# Mutating a nanobody against a putative adenylate kinase

The target is a putative adenylate kinase from a Thermoprotei archaeon.

Target sequence: MSSKNSKVNRIIITGTPGVGKTSVSKKVASILNAKYVNLAEFVKSNKLFLEYDNELNSYIIDEEKTRKTLRRLLREYSRVVVDTHILTVFDPNAVDLAIVLRLNPKILLKRLKERNYSLSKIKVNIQAEMLGVCLSEAVEIFGLDKVAEVDTTARNLEEVVREVLNAIDHPNKYRPGKVDWSQLIYDDELMKYLV

Starting nanobody, numbered sequentially along the chain: QVQLVESGGGLVQPGGSLRLSCAASRSLLGHMEYGWYRQAPGKERESVASHLPLGSAEYADSVKGRFTISRDNAKNTVYLQMNSLKPEDTAVYYCTTFNFSYQQTSWGQGTQVTVSS

This is the structural model for those sequences.
């Protein structure tokens, strides 16, 4: 179902790499008849980078130029869904809601191994999800009132999309602070990535 | 992004101590890993010390027991305490942080440490 909350038109969907934000964002944008933006593609196609870094196999983003261009984009379309884990390039006043997808770190671990990530990169991402780094950054940049938290654990794509649409309509029902992985610090499998 | 500026390097006798500091130009919120690398003349850059928020710091074998990495979040500063310095520790030392959002390491410009008798 389409979202009925006409106040929420500038939407960011974010989360730790591997949580599935791209699939969710594309489907949500389709349902809302919104402009879908993948930030990495946006930076590339609008030449919003300073240089290409061969070691990272990625572009080094021009933050100032990107912020200005994103501000313009967010005003041009009636509704926009931006898929990204980079949040510092946004003008906080130009965003209505940032939705942070969360995923149980044990499930995330399996997905990161499938991505052929190095041990050090897996450690960083597992600890980031356990500590809620993406959530904390979203709250720091956008404020508590503009952030929704959606747990994707044990949900298929359609179920997650439904939760995200509900968060757009009723963001107060998805206030940050309901997902806590702290007990998993004692998990035998995850401990290999915490030391 | 964040700018990192190292200080505290210099000339020291074998067996001496130095404390390196790395000041960040803005909050390190969202920066997960912090560390120190070094590069001696004619050698490749190597990791010296690193620390993630959960768990213990990791050290190169050549510095274990002599060097200690730490962080003061209130001051946005990373430290490397270097004790029992040896001539082989002579190098340019670089501070690093890992920006989680960008999935990228930020590097300082480096500070020279010279250990000679």
């Amino acid at each position: 179902m389409s979202s009925k909350n006409s106040k929420v038109n500038r939407i960011i969907i974010t989360g730790t790499p591997g949580v599935g934000k791209t699939s969710v964002s594309k489907k949500v944008a389709s349902i809302l008849n919104a402009k879908y933006v993948n930030l990495a593609e946006f930076v590339k196609s609008n030449k919003l980078f300073l240089e290409y870094d061969n070691e990272l196999n990625s572009y080094i983003i021009d933050e100032e130029k990107t912020r200005k261009t994103l501000r313009r984009l967010l005003r041009e379309y009636s509704r926009v869904v931006v898929d990204t884990h980079i949040l510092t390039v946004f003008d906080p006043n130009a965003v209505d809601l940032a939705i942070v997808l969360r995923l149980n770190p044990k499930i995330l671990l399996k997905r990161l191994k499938e991505r052929n990530y190095s041990l050090s990169k897996i450690k960083v991402n597992i600890q980031a999800e356990m500590l809620g780094v993406c959530l904390s950054e979203a709250v720091e940049i956008f404020g508590l009132d503009k952030v929704a938290e959606v747990d994707t654990t044990a949900r298929n794509l359609e179920e997650v999309v439904r939760e995200v649409l509900n968060a757009i309509d009723h963001p107060n029902k998805y206030r940050p602070g309901k997902v806590d992985w702290s007990q998993l610090i004692y998990d035998d499998e995850l401990m290999k990535y915490l030391v | 992004q964040v700018q990192l500026v190292e200080s505290g390097g210099g000339l020291v006798q074998p067996g001496g101590s130095l404390r390196l500091s790395c000041a960040a130009s803005r909050s390190l919120l969202g920066h997960m890993e912090y560390g120190w690398y070094r590069q001696a003349p004619g050698k490749e850059r190597e990791s010296v010390a690193s620390h993630l928020p959960l768990g213990s710091a990791e050290y190169a074998d050549s510095v274990k027991g002599r060097f200690t990495i730490s962080r003061d979040n209130a001051k946005n500063t990373v430290y490397l305490q270097m004790n029992s310095l040896k001539p082989e520790d002579t190098a340019v030392y670089y501070c690093t942080t890992f920006n989680f959002s960008y999935q990228q390491t930020s590097w300082g410009q480096g500070t020279q440490v010279t250990v000679s008798s």

All structures and binding effects here are computed estimates that experiments would have to confirm.

1. The binder's L54, in CDR2, rests against target Q127, L131 and L194. In CDR3, Y102 lies on target I61, E63 and I86 and hydrogen-bonds to E63 and T88, while Q103 only grazes the target. Is L54→M/Y102→V/Q103→H predicted to improve binding? Result: No, it makes predicted binding worse. M54 keeps the leucine's contacts, but V102 hardly reaches the target and H103 adds little. The lost tyrosine ring and hydroxyl are the likeliest cause, though the mutations are not tested separately.

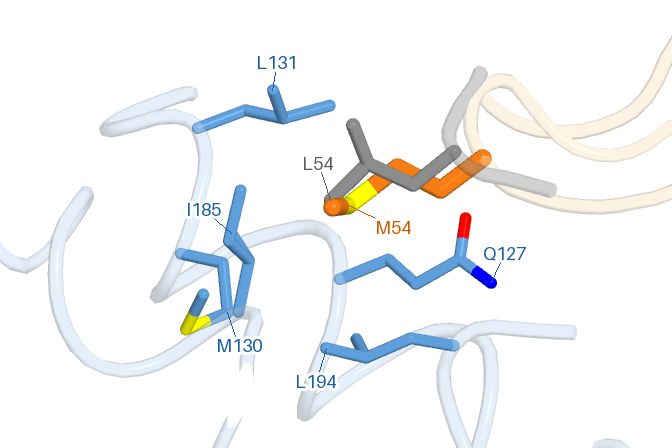
L54→M near target Q127, L131 and L194, with the old side chain in gray, the new one in orange and target residues in blue. Here and below, any dashes link polar atoms that lie close in one sampled model; the discussion ignores those that don't recur across predictions.

2. The binder's E58, in CDR2, forms a salt bridge with target K123, and Q103 brushes target P17, H85, K121 and N125. Does the E58→N/Q103→H variant enhance modelled binding? Result: No, it reduces modelled binding. H103 gains a hydrogen bond to target H85, but neutral N58 loses the salt bridge, and binder F100 loses contact with target V133. The new bond may be too little to offset these losses.

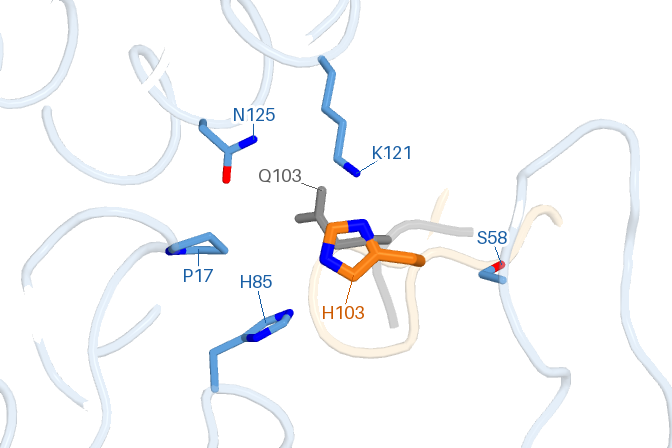
Q103→H near target P17, H85, K121 and N125.

3. The binder's P53, in CDR2, sits against target L131. How does P53→I change predicted affinity? Result: It probably leaves it about unchanged, and the starting design remains the parent sequence. Isoleucine meets the same leucine, which suggests that this contact accepts another nonpolar side chain and does not need the proline ring.

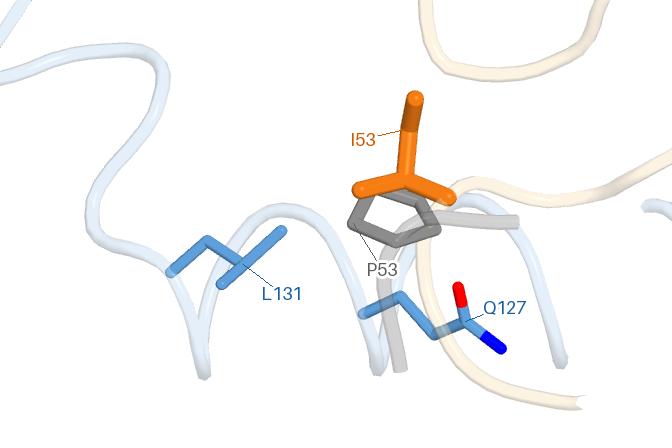
P53→I beside target Q127 and L131.

4. The binder's G30, in CDR1, skims target V133. S101, in CDR3, hydrogen-bonds to target H85 and E137. Hypothetically, would G30→K/S101→G make this a worse binder or a better one? Result: Much worse, by prediction. The model finds no reliable binding pose, so the new contacts are unknown. Glycine removes the serine hydroxyl and may loosen CDR3, while lysine adds bulk and charge where there was no side chain. Either could be responsible.

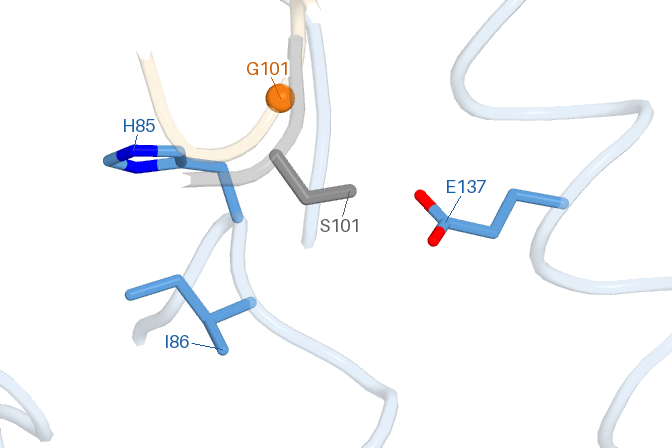
S101→G near target H85, I86 and E137.

5. The binder's F100, in CDR3, nestles among target T16, P17, V124, N125, A128, V133 and C134. R26, in CDR1, just reaches target E63, and Q103 lightly touches a patch that includes target K121. Is R26→E/F100→I/Q103→R expected to improve binding? Result: No, it makes predicted binding much worse, and no dependable pose emerges. Isoleucine may fill the pocket less well than a flat ring. The other mutations could each bring like charges together, E26 with target E63 and R103 with target K121.

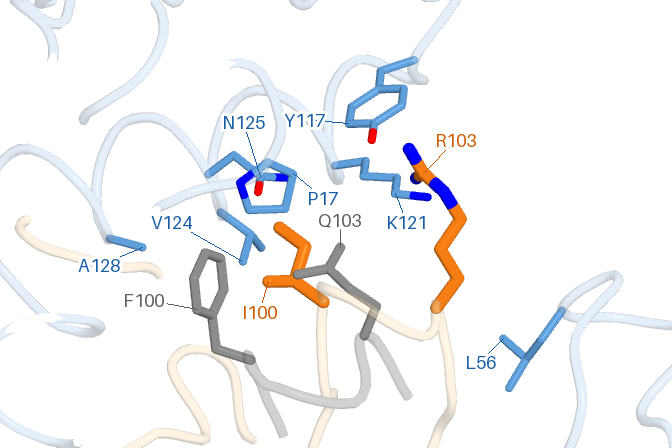
F100→I/Q103→R laid onto the parent's pose, near target P17, K121, V124, N125 and A128.

6. The binder's P53 and L54 both touch target L131, with L54 also contacting Q127 and L194. S101 bonds to target H85 and E137. Does the P53→A/L54→Y/S101→Q variant enhance computed binding? Result: No, it greatly reduces computed binding. The nanobody cannot be placed with confidence. Alanine offers less nonpolar surface, and tyrosine and glutamine may crowd sites that hold smaller residues, but the blame cannot be divided.

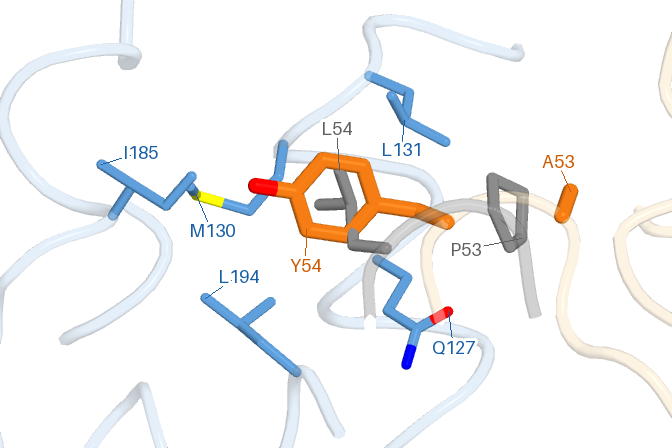
P53→A/L54→Y near target Q127, M130, L131 and L194.

7. The binder's G30 lies at the edge of target V133, L54 rests on target Q127, L131 and L194, and Y102 bonds to target E63 and T88. How does G30→E/L54→F/Y102→S change predicted affinity? Result: It probably lowers it. The pose is uncertain, so only general chemistry offers a guide. Serine keeps a hydroxyl but lacks tyrosine's reach and packing surface, and the added bulk at 30 or 54 may also contribute.

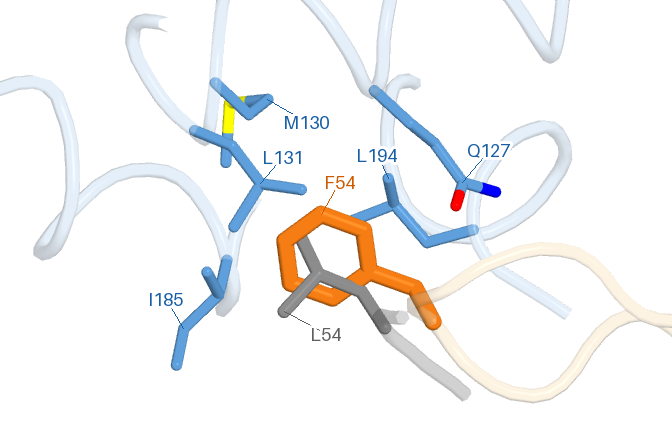
L54→F near target Q127, M130, L131 and L194.

8. Three aromatic residues in the binder's CDR3 meet the target: F98 at V124, F100 in the pocket around P17, A128 and C134, and Y102 at I61, E63 and I86. Hypothetically, would F98→W/F100→H/Y102→H make binding worse or better? Result: Worse, in the model. The pose shifts. W98 leaves target V124, H100 retains only part of the pocket contacts, and H102 moves to target S58, Y59 and K121. Binder S101 also loses hydrogen bonds. Rings apparently are not interchangeable here, perhaps because their size and polarity help position the loop.

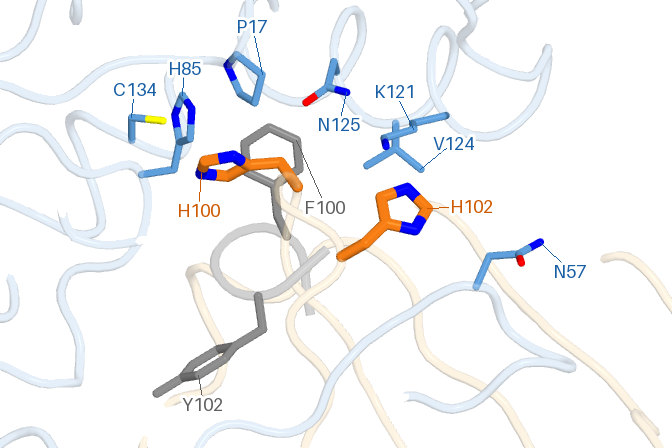
F100→H/Y102→H near target P17, H85, K121, V124 and C134.

9. The binder's S101 and Y102 together hydrogen-bond to target H85, E137, E63 and T88. Is S101→R/Y102→M predicted to improve binding? Result: No, it makes predicted binding far worse, with no trustworthy pose. Arginine could in principle pair with target E137, but it is much longer than serine, and methionine cannot reproduce the tyrosine's hydrogen bonds. Changing both neighbors plausibly unseats CDR3.

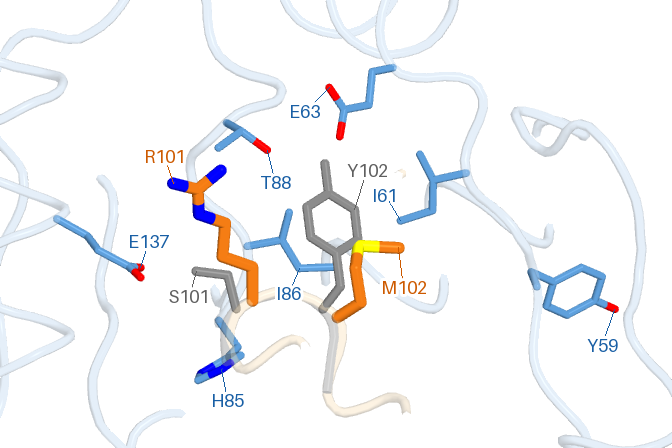
S101→R/Y102→M near target I61, E63, H85, T88 and E137.

10. The binder's G55, in CDR2, makes a backbone-to-backbone hydrogen bond with target L194. Does the G55→S variant enhance modelled binding? Result: Yes, it greatly enhances modelled binding and becomes the parent sequence. S55 hydrogen-bonds to target Q127 and the L194 backbone, and it rests against V195. Binder S27 also gains a hydrogen bond to target E140. This lone mutation earns the credit, probably because a small polar side chain helps tie CDR2 to both a target helix and the chain's end.

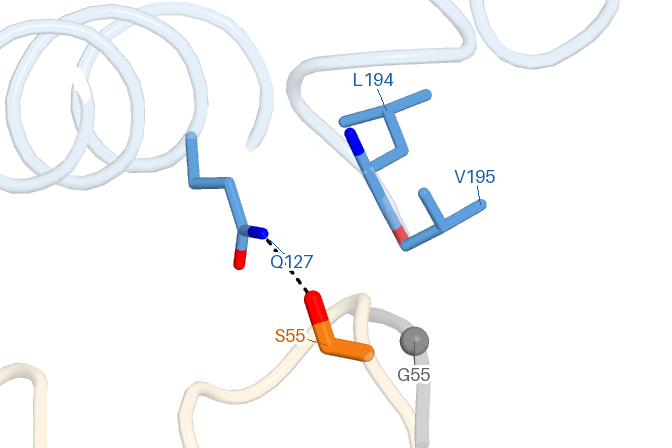
G55→S beside target Q127, L194 and V195.

11. In the new parent sequence, P53 touches target L131, F100 occupies the pocket by target P17, A128 and C134, and Q103 grazes target K121. How does P53→V/F100→W/Q103→E change predicted affinity? Result: It probably raises it, and all three mutations are carried forward. V53 keeps the L131 contact. W100 trades target V124 and N125 for H85 and hydrogen-bonds to E137, which binder S101 releases. E103 forms a salt bridge with target K121. The larger ring, with its NH donor, and the charge pair are both plausible contributors, but neither is isolated.

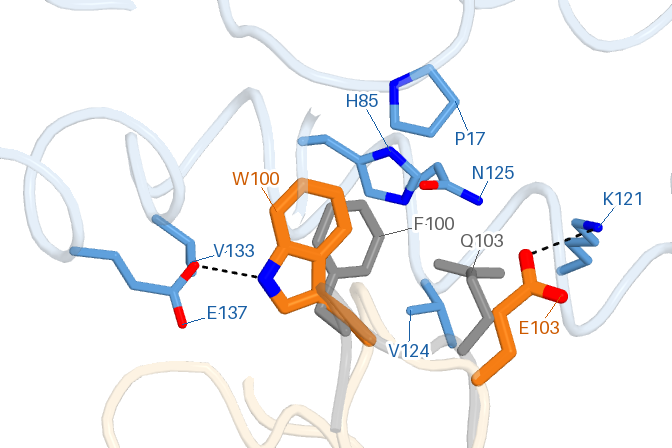
F100→W/Q103→E near target P17, H85, K121, V133 and E137.

12. In the binder's CDR1, G30 brushes target V133 and E137, while M32 spans target V124, Q127, A128 and V133. Hypothetically, would G30→S/M32→V make this a worse binder or a better one? Result: Worse, by prediction. S30 gains a hydrogen bond to target E137, but binder W100 loses its own bond to that residue, and V32 reaches only target V124. A short, branched side chain probably leaves empty some of the space that flexible methionine fills.

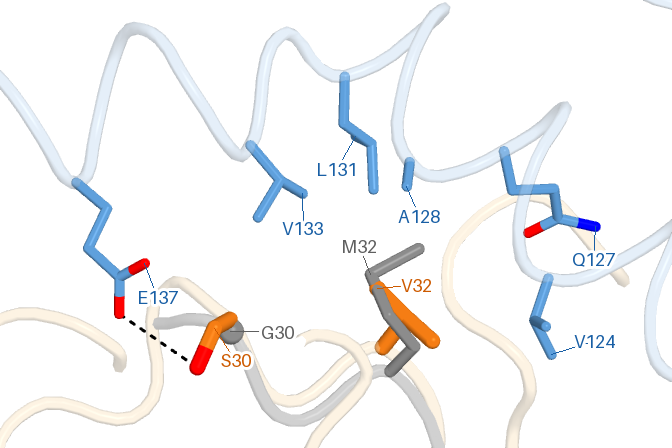
G30→S/M32→V near target V124, Q127, A128, V133 and E137.

13. The binder's L52, in CDR2, lies against target K123 and Q127. S101 now contacts target H85 and I86, and E103 pairs with target K121. Is L52→M/S101→E/E103→D expected to improve binding? Result: No, it makes predicted binding much worse. M52 keeps its contacts and adds target V124, but E101 puts a negative charge close to target E137, whose bond to binder W100 is lost. D103, one carbon shorter than glutamate, makes no lasting contact. Repulsion and the broken salt bridge probably both count.

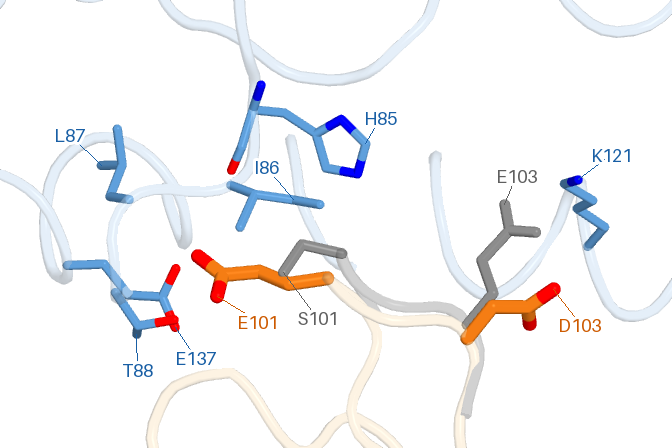
S101→E/E103→D near target H85, I86, K121 and E137.

14. The binder's S27, in CDR1, hydrogen-bonds to target E140. L52 and L54 flank target Q127, with L52 also meeting K123 and L54 meeting L131 and L194. Does the S27→D/L52→F/L54→Y variant enhance computed binding? Result: No, it sharply reduces computed binding, and the model settles on no credible pose. Aspartate may repel target E140, and two rigid rings may be too bulky for the space the leucines occupy.

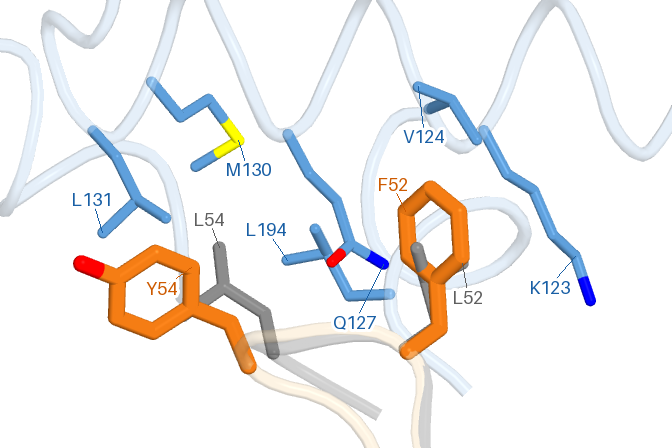
L52→F/L54→Y laid onto the parent's pose, near target K123, Q127, L131 and L194.

15. The binder's E33 and Y34, in CDR1, make no persistent contact with the target. How does E33→I/Y34→T change predicted affinity? Result: It probably raises it, and this design becomes the parent sequence. I33 settles against target V124, while T34 stays clear of the target. A nonpolar side chain should suit that valine better than a charged one. T34 could also help indirectly, although the contacts do not show how.

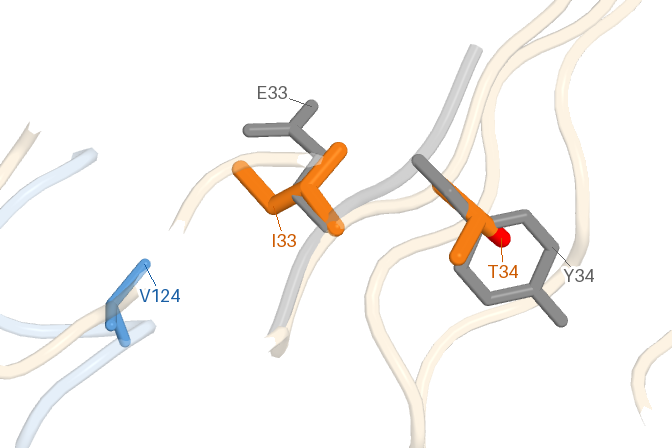
E33→I/Y34→T near target V124.

16. The binder's S101 hydrogen-bonds through its backbone to target H85 and sits against H85 and I86. Hypothetically, would S101→K make binding worse or better? Result: Worse, in the model, so the parent sequence stays. K101 forms a salt bridge with target E137 and still contacts H85, but it gives up I86. Binder Q1, I33 and L52 also lose contacts with target E63, V124 and K123, respectively. The long side chain seems to disturb the wider fit by more than its charge pair repays.

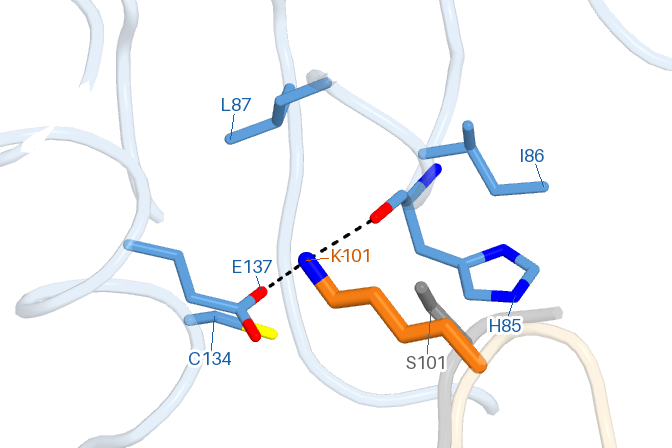
S101→K near target H85, I86, C134 and E137.

The best design overall is design 15, which carries E33→I/Y34→T/P53→V/G55→S/F100→W/Q103→E. It is predicted to bind far better than the starting nanobody, and its interface is modelled with confidence.

Final sequence: QVQLVESGGGLVQPGGSLRLSCAASRSLLGHMITGWYRQAPGKERESVASHLVLSSAEYADSVKGRFTISRDNAKNTVYLQMNSLKPEDTAVYYCTTFNWSYEQTSWGQGTQVTVSS

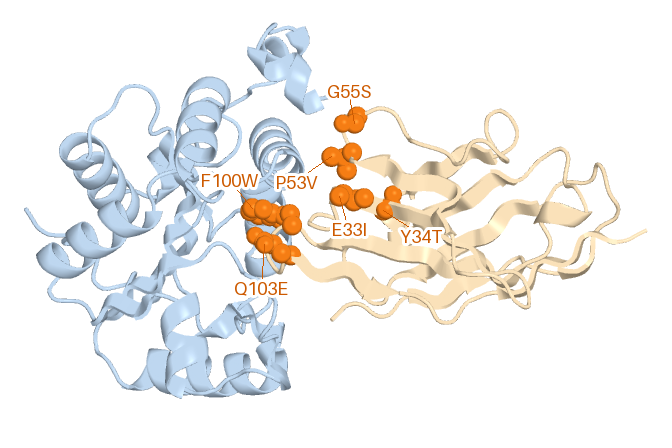
The final complex, with the target in pale blue, the binder in pale orange and side chains that differ from the start as orange spheres.

The predictions favor a CDR3 with a large aromatic residue at 100, where tryptophan fills the target pocket around P17, A128 and C134 and bonds to E137. They also favor serine at 101 against target H85, tyrosine at 102 reaching target E63 and T88, and glutamate at 103, long enough to pair with target K121.

Along the target helix from K123 to L131, the preferred binder residues are nonpolar: M32, I33, L52, L54 and F98, with proline, isoleucine or valine tolerated at 53. Serine at 55, which links target Q127 to L194 and V195, gives the clearest predicted gain from a single mutation.

The predictions discourage replacing S101 or Y102, shortening M32 or E103, putting rings at 52 or 54, and placing acidic side chains near target E137 or E140. Most of these warnings come from combined mutations and are therefore tentative. A new hydrogen bond or salt bridge seems to help most when the surrounding packing survives.